The target is 3-hydroxyacyl-CoA dehydrogenase from Panagrolaimus.

Target sequence: MKLVEVIKGQETSDEVYETLLEFCRKVGKSPVRCRDTHGFIVNRLLIPYLLESIRMFERGDASKEDIDTAMKLGTGHPMGPFELCDFIGLDTLKFVVDGWHQRFPEDARFEPSKSMDNLVKDGKMGRKSGEGYHSYFA

Starting binder sequence: LEVEIESSPDELSPEERQFIRQAIELMRRLSRTGDVDGLIVYAYFDDDDDSPSPFNTVLLRFRRRRR

Predicted starting complex, target first:
Amino acid sequence: MKLVEVIKGQETSDEVYETLLEFCRKVGKSPVRCRDTHGFIVNRLLIPYLLESIRMFERGDASKEDIDTAMKLGTGHPMGPFELCDFIGLDTLKFVVDGWHQRFPEDARFEPSKSMDNLVKDGKMGRKSGEGYHSYFA
Amino acid sequence: LEVEIESSPDELSPEERQFIRQAIELMRRLSRTGDVDGLIVYAYFDDDDDSPSPFNTVLLRFRRRRR
């Protein structure tokens, strides 16, 4: 993957920032600009999206399988959100979610998921453990 | 110039190490004439099977040395 998120600090000079961006391009990377915010771009957008997908399932709005299918076909995503959660690891996601919730307790986007917490408690971490939101047993 | 390195993979490929080394060397040169404090490079790498992963990453955090 060619993606590099390049974060400008409050005291980073513009000349330093632009020179580093140009270096990234010269070595074949695709740099993107971002301020110093939790999760920068990809995780800052991805983790709330995964949590909202889980909340749809928890409310009974749709099945895990149908949500995965809808996102793959509707957006061209290579994995649906439950497949991606299992690929990343539910323990890893829980660690990040708990940390963001602790920092931002009033932000509903980072509310912990009961179903994810229960799967982690049961040792069902996703692909690496053979089971998560889906089963990966042969 | 202080550099923090955080990595998700247990080991880095030769290409990954070279990118990191070149970025650090560039930042050392730039720190002589400009403010580098607070700059972060968050680089994404492929998994062993070339699958993209949002957590297969290396983070470089650059800080001015305290006096």

All structures and binding effects described here are predicted by computation, and none has been measured.

The first candidate combines Y42N and Y44F in the binder's second strand, where Tyr42 contacts the target's Glu5 and Phe40, and Tyr44 lies against its Met1, Leu3, Glu5 and Val42. Predicted binding is essentially unchanged from the starting design, which remains the template. Phe44 loses tyrosine's hydrogen bond to Glu5, Asn42 forms one, and both keep their backbone pairing with the target, which may matter more.

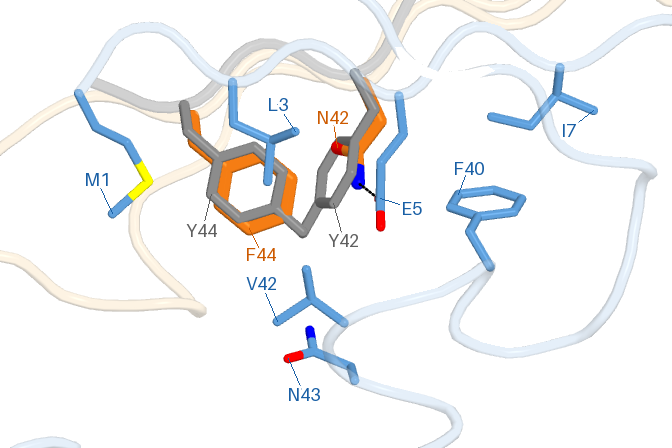
Y42N and Y44F near target Leu3, Glu5 and Phe40, with old side chains in gray, new ones in orange and target residues in blue. Dashes in these pictures mark polar contacts in a single prediction; the text follows the consensus of the predictions, so the two can differ.

The next pairs L26H with I40R. Leu26, in the binder's first helix, rests on the target's Thr19, Leu20 and Phe23, while Ile40, in the second strand, contacts its Ile7 and Phe40. Predicted binding is much weaker. His26 retains only Phe23, and Arg40 gives up Phe40 while forming a salt bridge with target Asp36. Lost hydrophobic packing probably outweighs the new charge pair, although the two mutations cannot be separated.

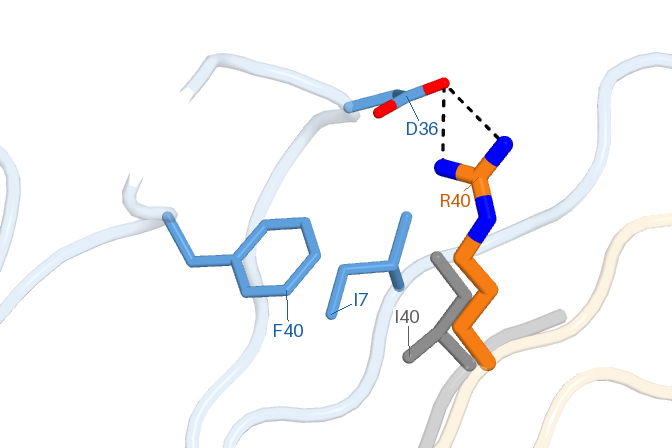
I40R beside target Ile7, Asp36 and Phe40.

F19L and I40L are then tested together. Binder Phe19, in the first helix, reaches the target's Phe23, Cys24, Val27 and Lys29, and Ile40 meets its Ile7 and Phe40. This candidate has weaker predicted binding. Leu40 preserves the isoleucine's contacts, whereas Leu19 reaches only Val27. Loss of the broad aromatic ring is the likelier cause, though neither mutation is tested alone.

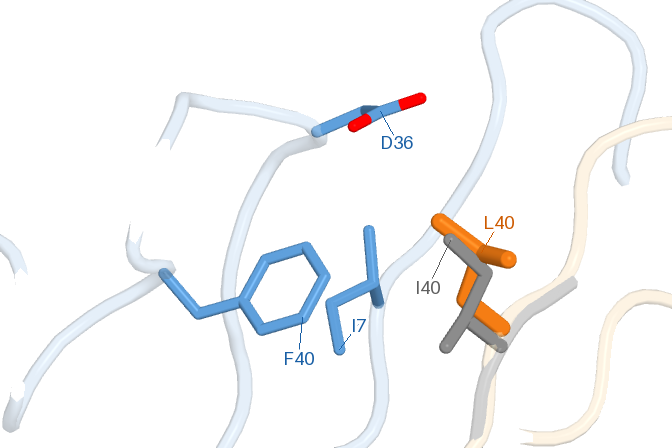
I40L with target Ile7, Asp36 and Phe40.

D37S alters a binder loop residue that hydrogen-bonds through its backbone to target Thr12 and sits near the like-charged Glu11. Predicted binding stays about the same. Ser37 keeps the hydrogen bonds and removes the charge, suggesting that any repulsion here costs little.

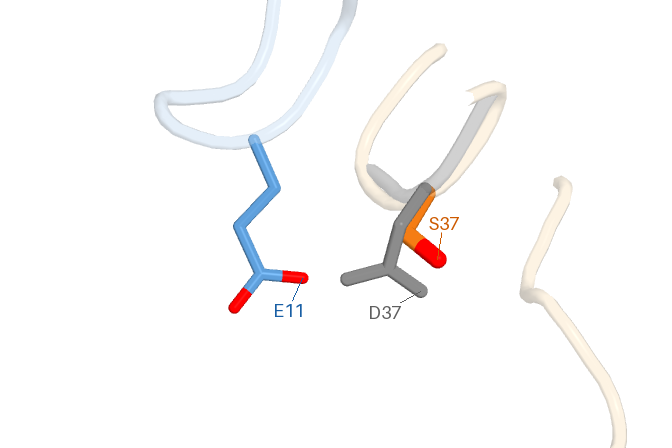
D37S next to target Glu11.

In I24T, the mutation falls on a residue of the first helix that has no persistent contact with the target. There is no appreciable change in predicted binding. The threonine also stays clear of the interface, which probably explains the indifference.

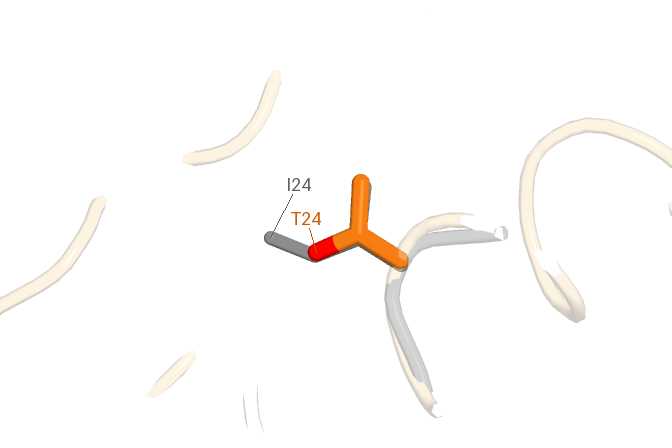
I24T, with no target residue near enough to be drawn.

Y44H replaces the binder tyrosine that covers the target's Met1, Leu3 and Val42 and hydrogen-bonds to its Glu5. Predicted binding is comparable to the template's. Histidine reproduces these contacts, as might be expected of another flat ring able to donate a hydrogen bond.

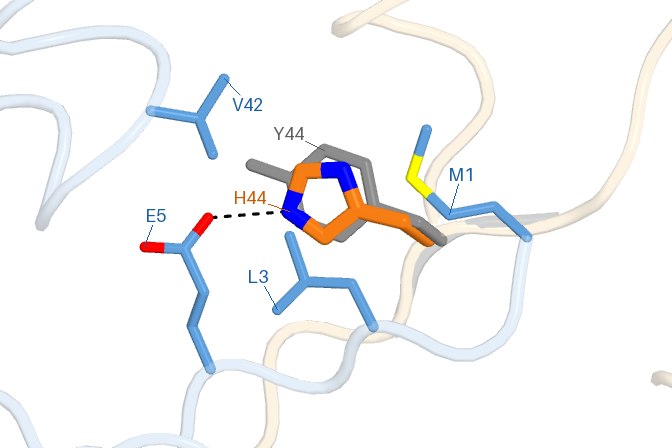
Y44H among target Met1, Leu3, Glu5 and Val42.

Another candidate combines L26Y and L39F. Binder Leu26 contacts the target's Thr19, Leu20 and Phe23, while Leu39, in the second strand, nestles against its Thr12, Tyr17 and Leu20. Predicted binding becomes far weaker. The complex cannot be modelled reliably, so the new contacts are unknown. Aromatic rings may be too bulky around target Leu20, but either mutation could be responsible.

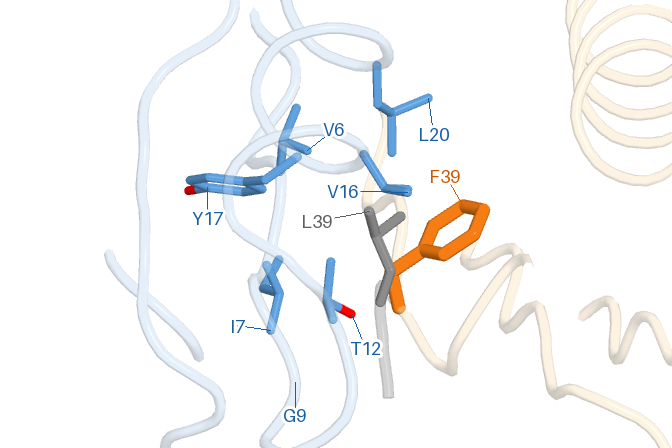
L39F with nearby target residues, including Thr12, Tyr17 and Leu20.

A23L enlarges an alanine in the binder's first helix that touches target Phe23. Predicted binding holds level. Leu23 also reaches target Leu20, but binder Met27 loses contact with target Val16, and binder Val41 with Leu20. The extra bulk seems to redistribute packing without improving it.

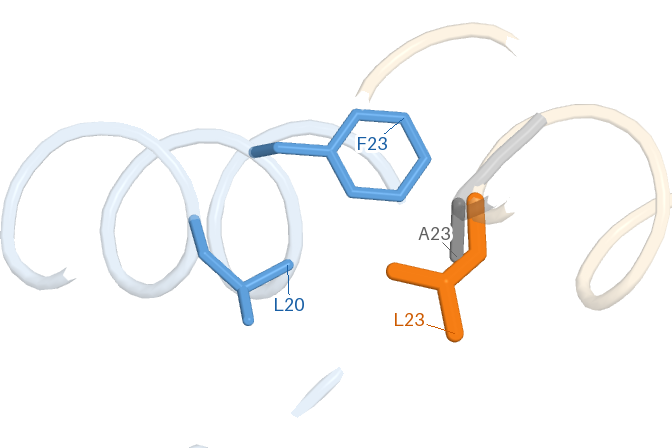
A23L beside target Leu20 and Phe23.

With Y44S, the binder gives up the ring that contacts the target's Met1, Leu3, Glu5 and Val42. Predicted binding is about the same. Ser44 keeps only the backbone hydrogen bond to target Leu3. Together with the phenylalanine and histidine variants, this suggests that the side chain contributes little despite its extensive contacts.

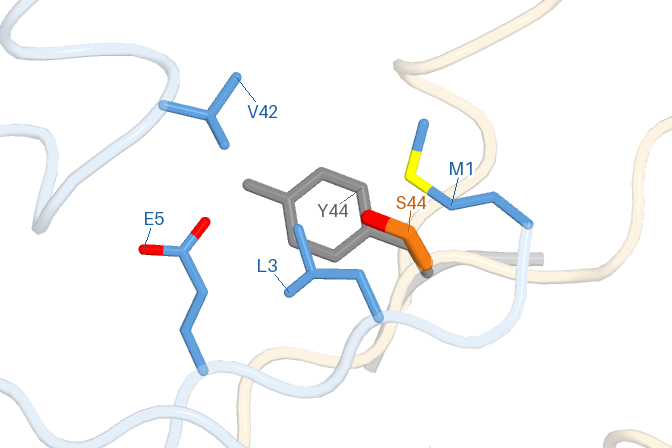
Y44S with target Met1, Leu3, Glu5 and Val42.

L26G removes the binder side chain that lies across the target's Thr19, Leu20 and Phe23. The result is weaker predicted binding. Gly26 makes no lasting contact, and neighboring Met27 loses target Val16. This single mutation shows that the position matters in the model, probably because leucine buries hydrophobic surface and supports the helix better than glycine.

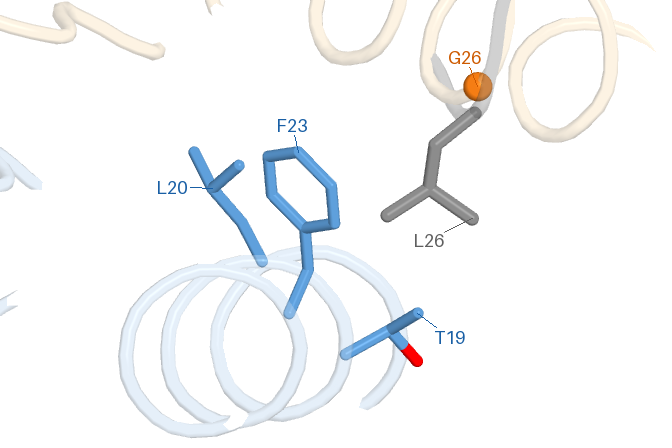
L26G opposite target Thr19, Leu20 and Phe23.

D47E lengthens an acidic residue in a binder loop, where Asp47 only grazes target Phe87. Predicted binding is stronger, and this candidate becomes the template. Glu47 has no consistent contact with the target, so the contacts do not explain the gain.

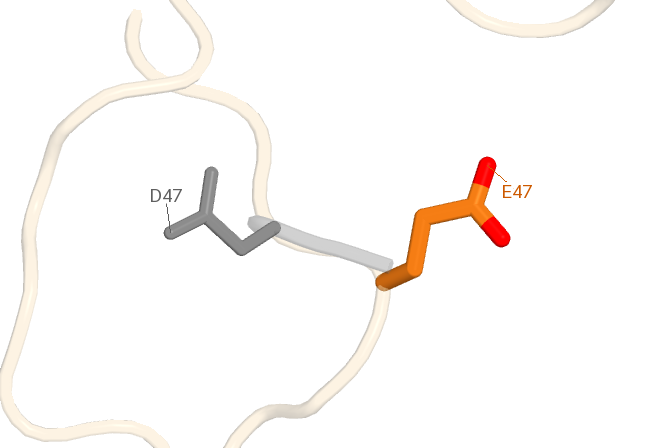
D47E, with the old binder laid onto the new pose and no target residue near enough to be drawn.

On this template, A23Y replaces the small helical residue that touches target Phe23. Predicted binding is much weaker. Tyr23 meets target Leu20 instead, while binder Leu26 loses target Thr19 and binder Met27 loses target Val16. Since leucine is tolerated here, the larger, rigid ring probably prevents the helix from seating properly.

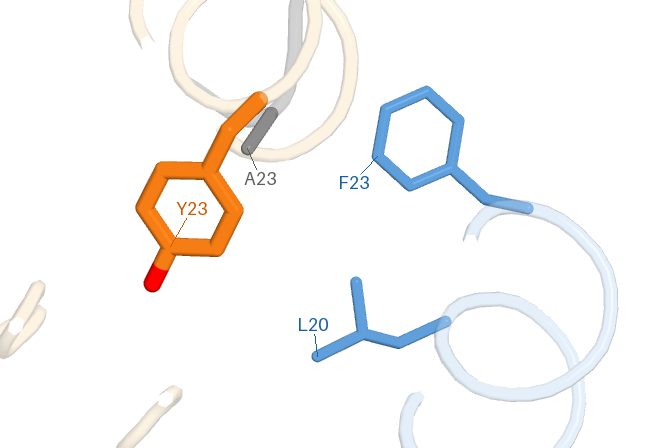
A23Y beside target Leu20 and Phe23.

P9R and V36P both alter binder loops. Pro9 makes no regular contact with the target, whereas Val36 rests against its Val16. The pair gives stronger predicted binding and joins D47E in the template. Arg9 remains off the interface and Pro36 only brushes target Thr12 and Val16, but binder Asp35 gains a further hydrogen bond to target Ser13. Proline may hold this loop in a favorable shape, although neither mutation can be credited alone.

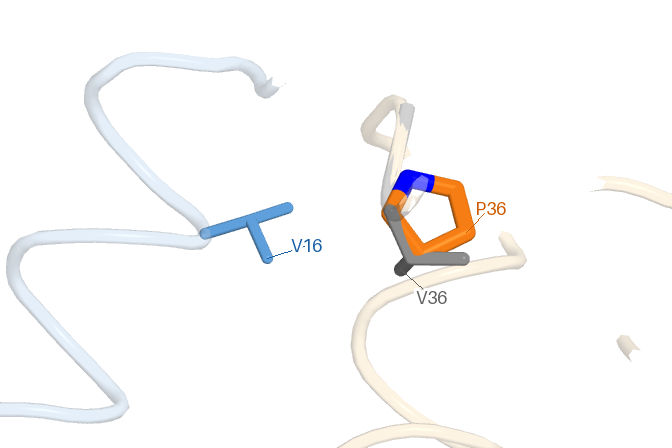
V36P near target Val16.

The next candidate carries A23V and Y42E. Binder Ala23 touches the target's Phe23, and Tyr42 lies against its Glu5 and Phe40. Predicted binding changes little. Val23 adds contact with target Leu20, while Glu42 keeps the backbone pairing and the Phe40 contact but brings a like charge close to Glu5. Both mutations may be harmless, or their effects may cancel.

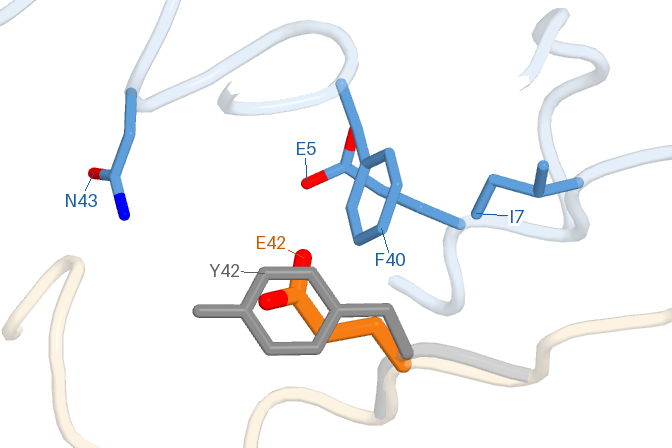
Y42E with target Glu5, Ile7, Phe40 and Asn43.

D37E is combined with A43I. Binder Asp37 hydrogen-bonds to target Thr12 near Glu11, and Ala43, in the second strand, touches target Val4. Predicted binding again matches the template's. Glu37 keeps the backbone hydrogen bonds and now touches Glu11, while Ile43 still meets Val4. With the main contacts preserved, the larger side chains appear to add little.

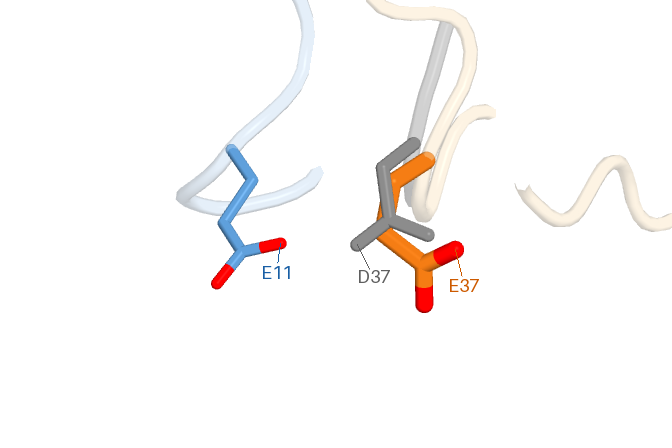
D37E next to target Glu11.

Y42Q replaces, on its own, the binder tyrosine that contacts target Glu5 and Phe40. The effect on predicted binding is negligible. Gln42 hydrogen-bonds to Glu5 and keeps both the Phe40 contact and the backbone pairing. As with asparagine and glutamate, the strand seems not to need an aromatic ring here.

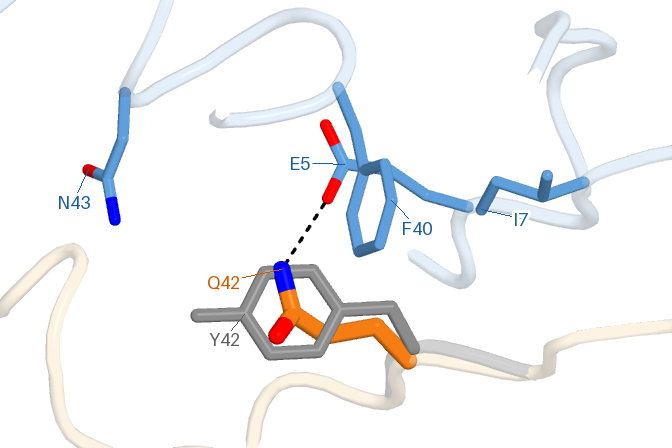
Y42Q with target Glu5, Ile7, Phe40 and Asn43.

F55Q changes a binder loop residue that leans on target Ile88. Predicted binding is neither stronger nor weaker. Gln55 contacts target Met1 instead, suggesting that this loop can rearrange at little cost.

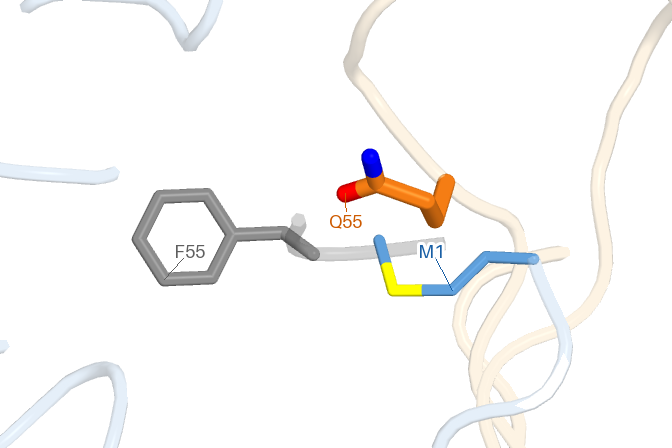
F55Q near target Met1, with the old binder laid onto the new pose.

The best design therefore carries P9R, V36P and D47E. Its predicted binding is stronger than that of the starting design, and its interface is modelled with confidence.

Final binder sequence: LEVEIESSRDELSPEERQFIRQAIELMRRLSRTGDPDGLIVYAYFDEDDDSPSPFNTVLLRFRRRRR

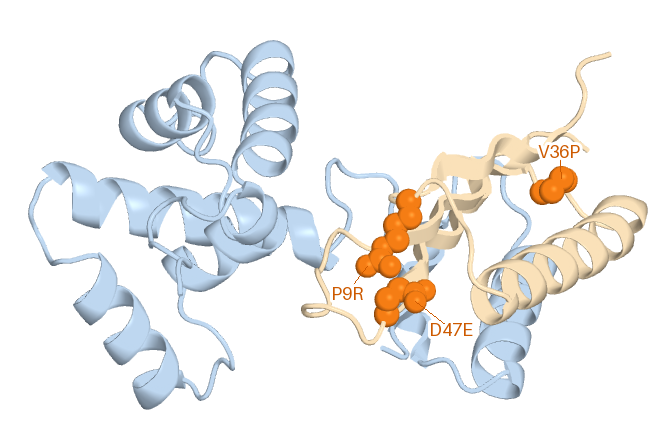
The whole final complex, with the target in pale blue, the binder in pale orange and side chains that differ from the start as orange spheres.

For this target, the predictions favor a binder that sets a hydrophobic helix against the target's Val16, Thr19, Leu20, Phe23 and Val27, and pairs a strand with its Leu3, Glu5, Ile7 and Gly9. In the binder helix, position 26 favors leucine, and position 23 accepts alanine, valine or leucine but not tyrosine. Binder Phe19, Leu39 and Ile40 are best retained as hydrophobic anchors, although the evidence for each comes only from paired mutations.

Binder positions 37, 42 and 44 appear to contribute mainly through backbone hydrogen bonds and tolerate varied side chains, while positions 24 and 55 accept the polar replacements tried. In the loops, the predictions favor Glu47 and the pair Arg9 and Pro36, for reasons that remain uncertain. They argue against crowding the surface around target Leu20 with aromatic rings, stripping away the side chain at binder position 26, or trading hydrophobic packing for polar and charged groups at the anchors.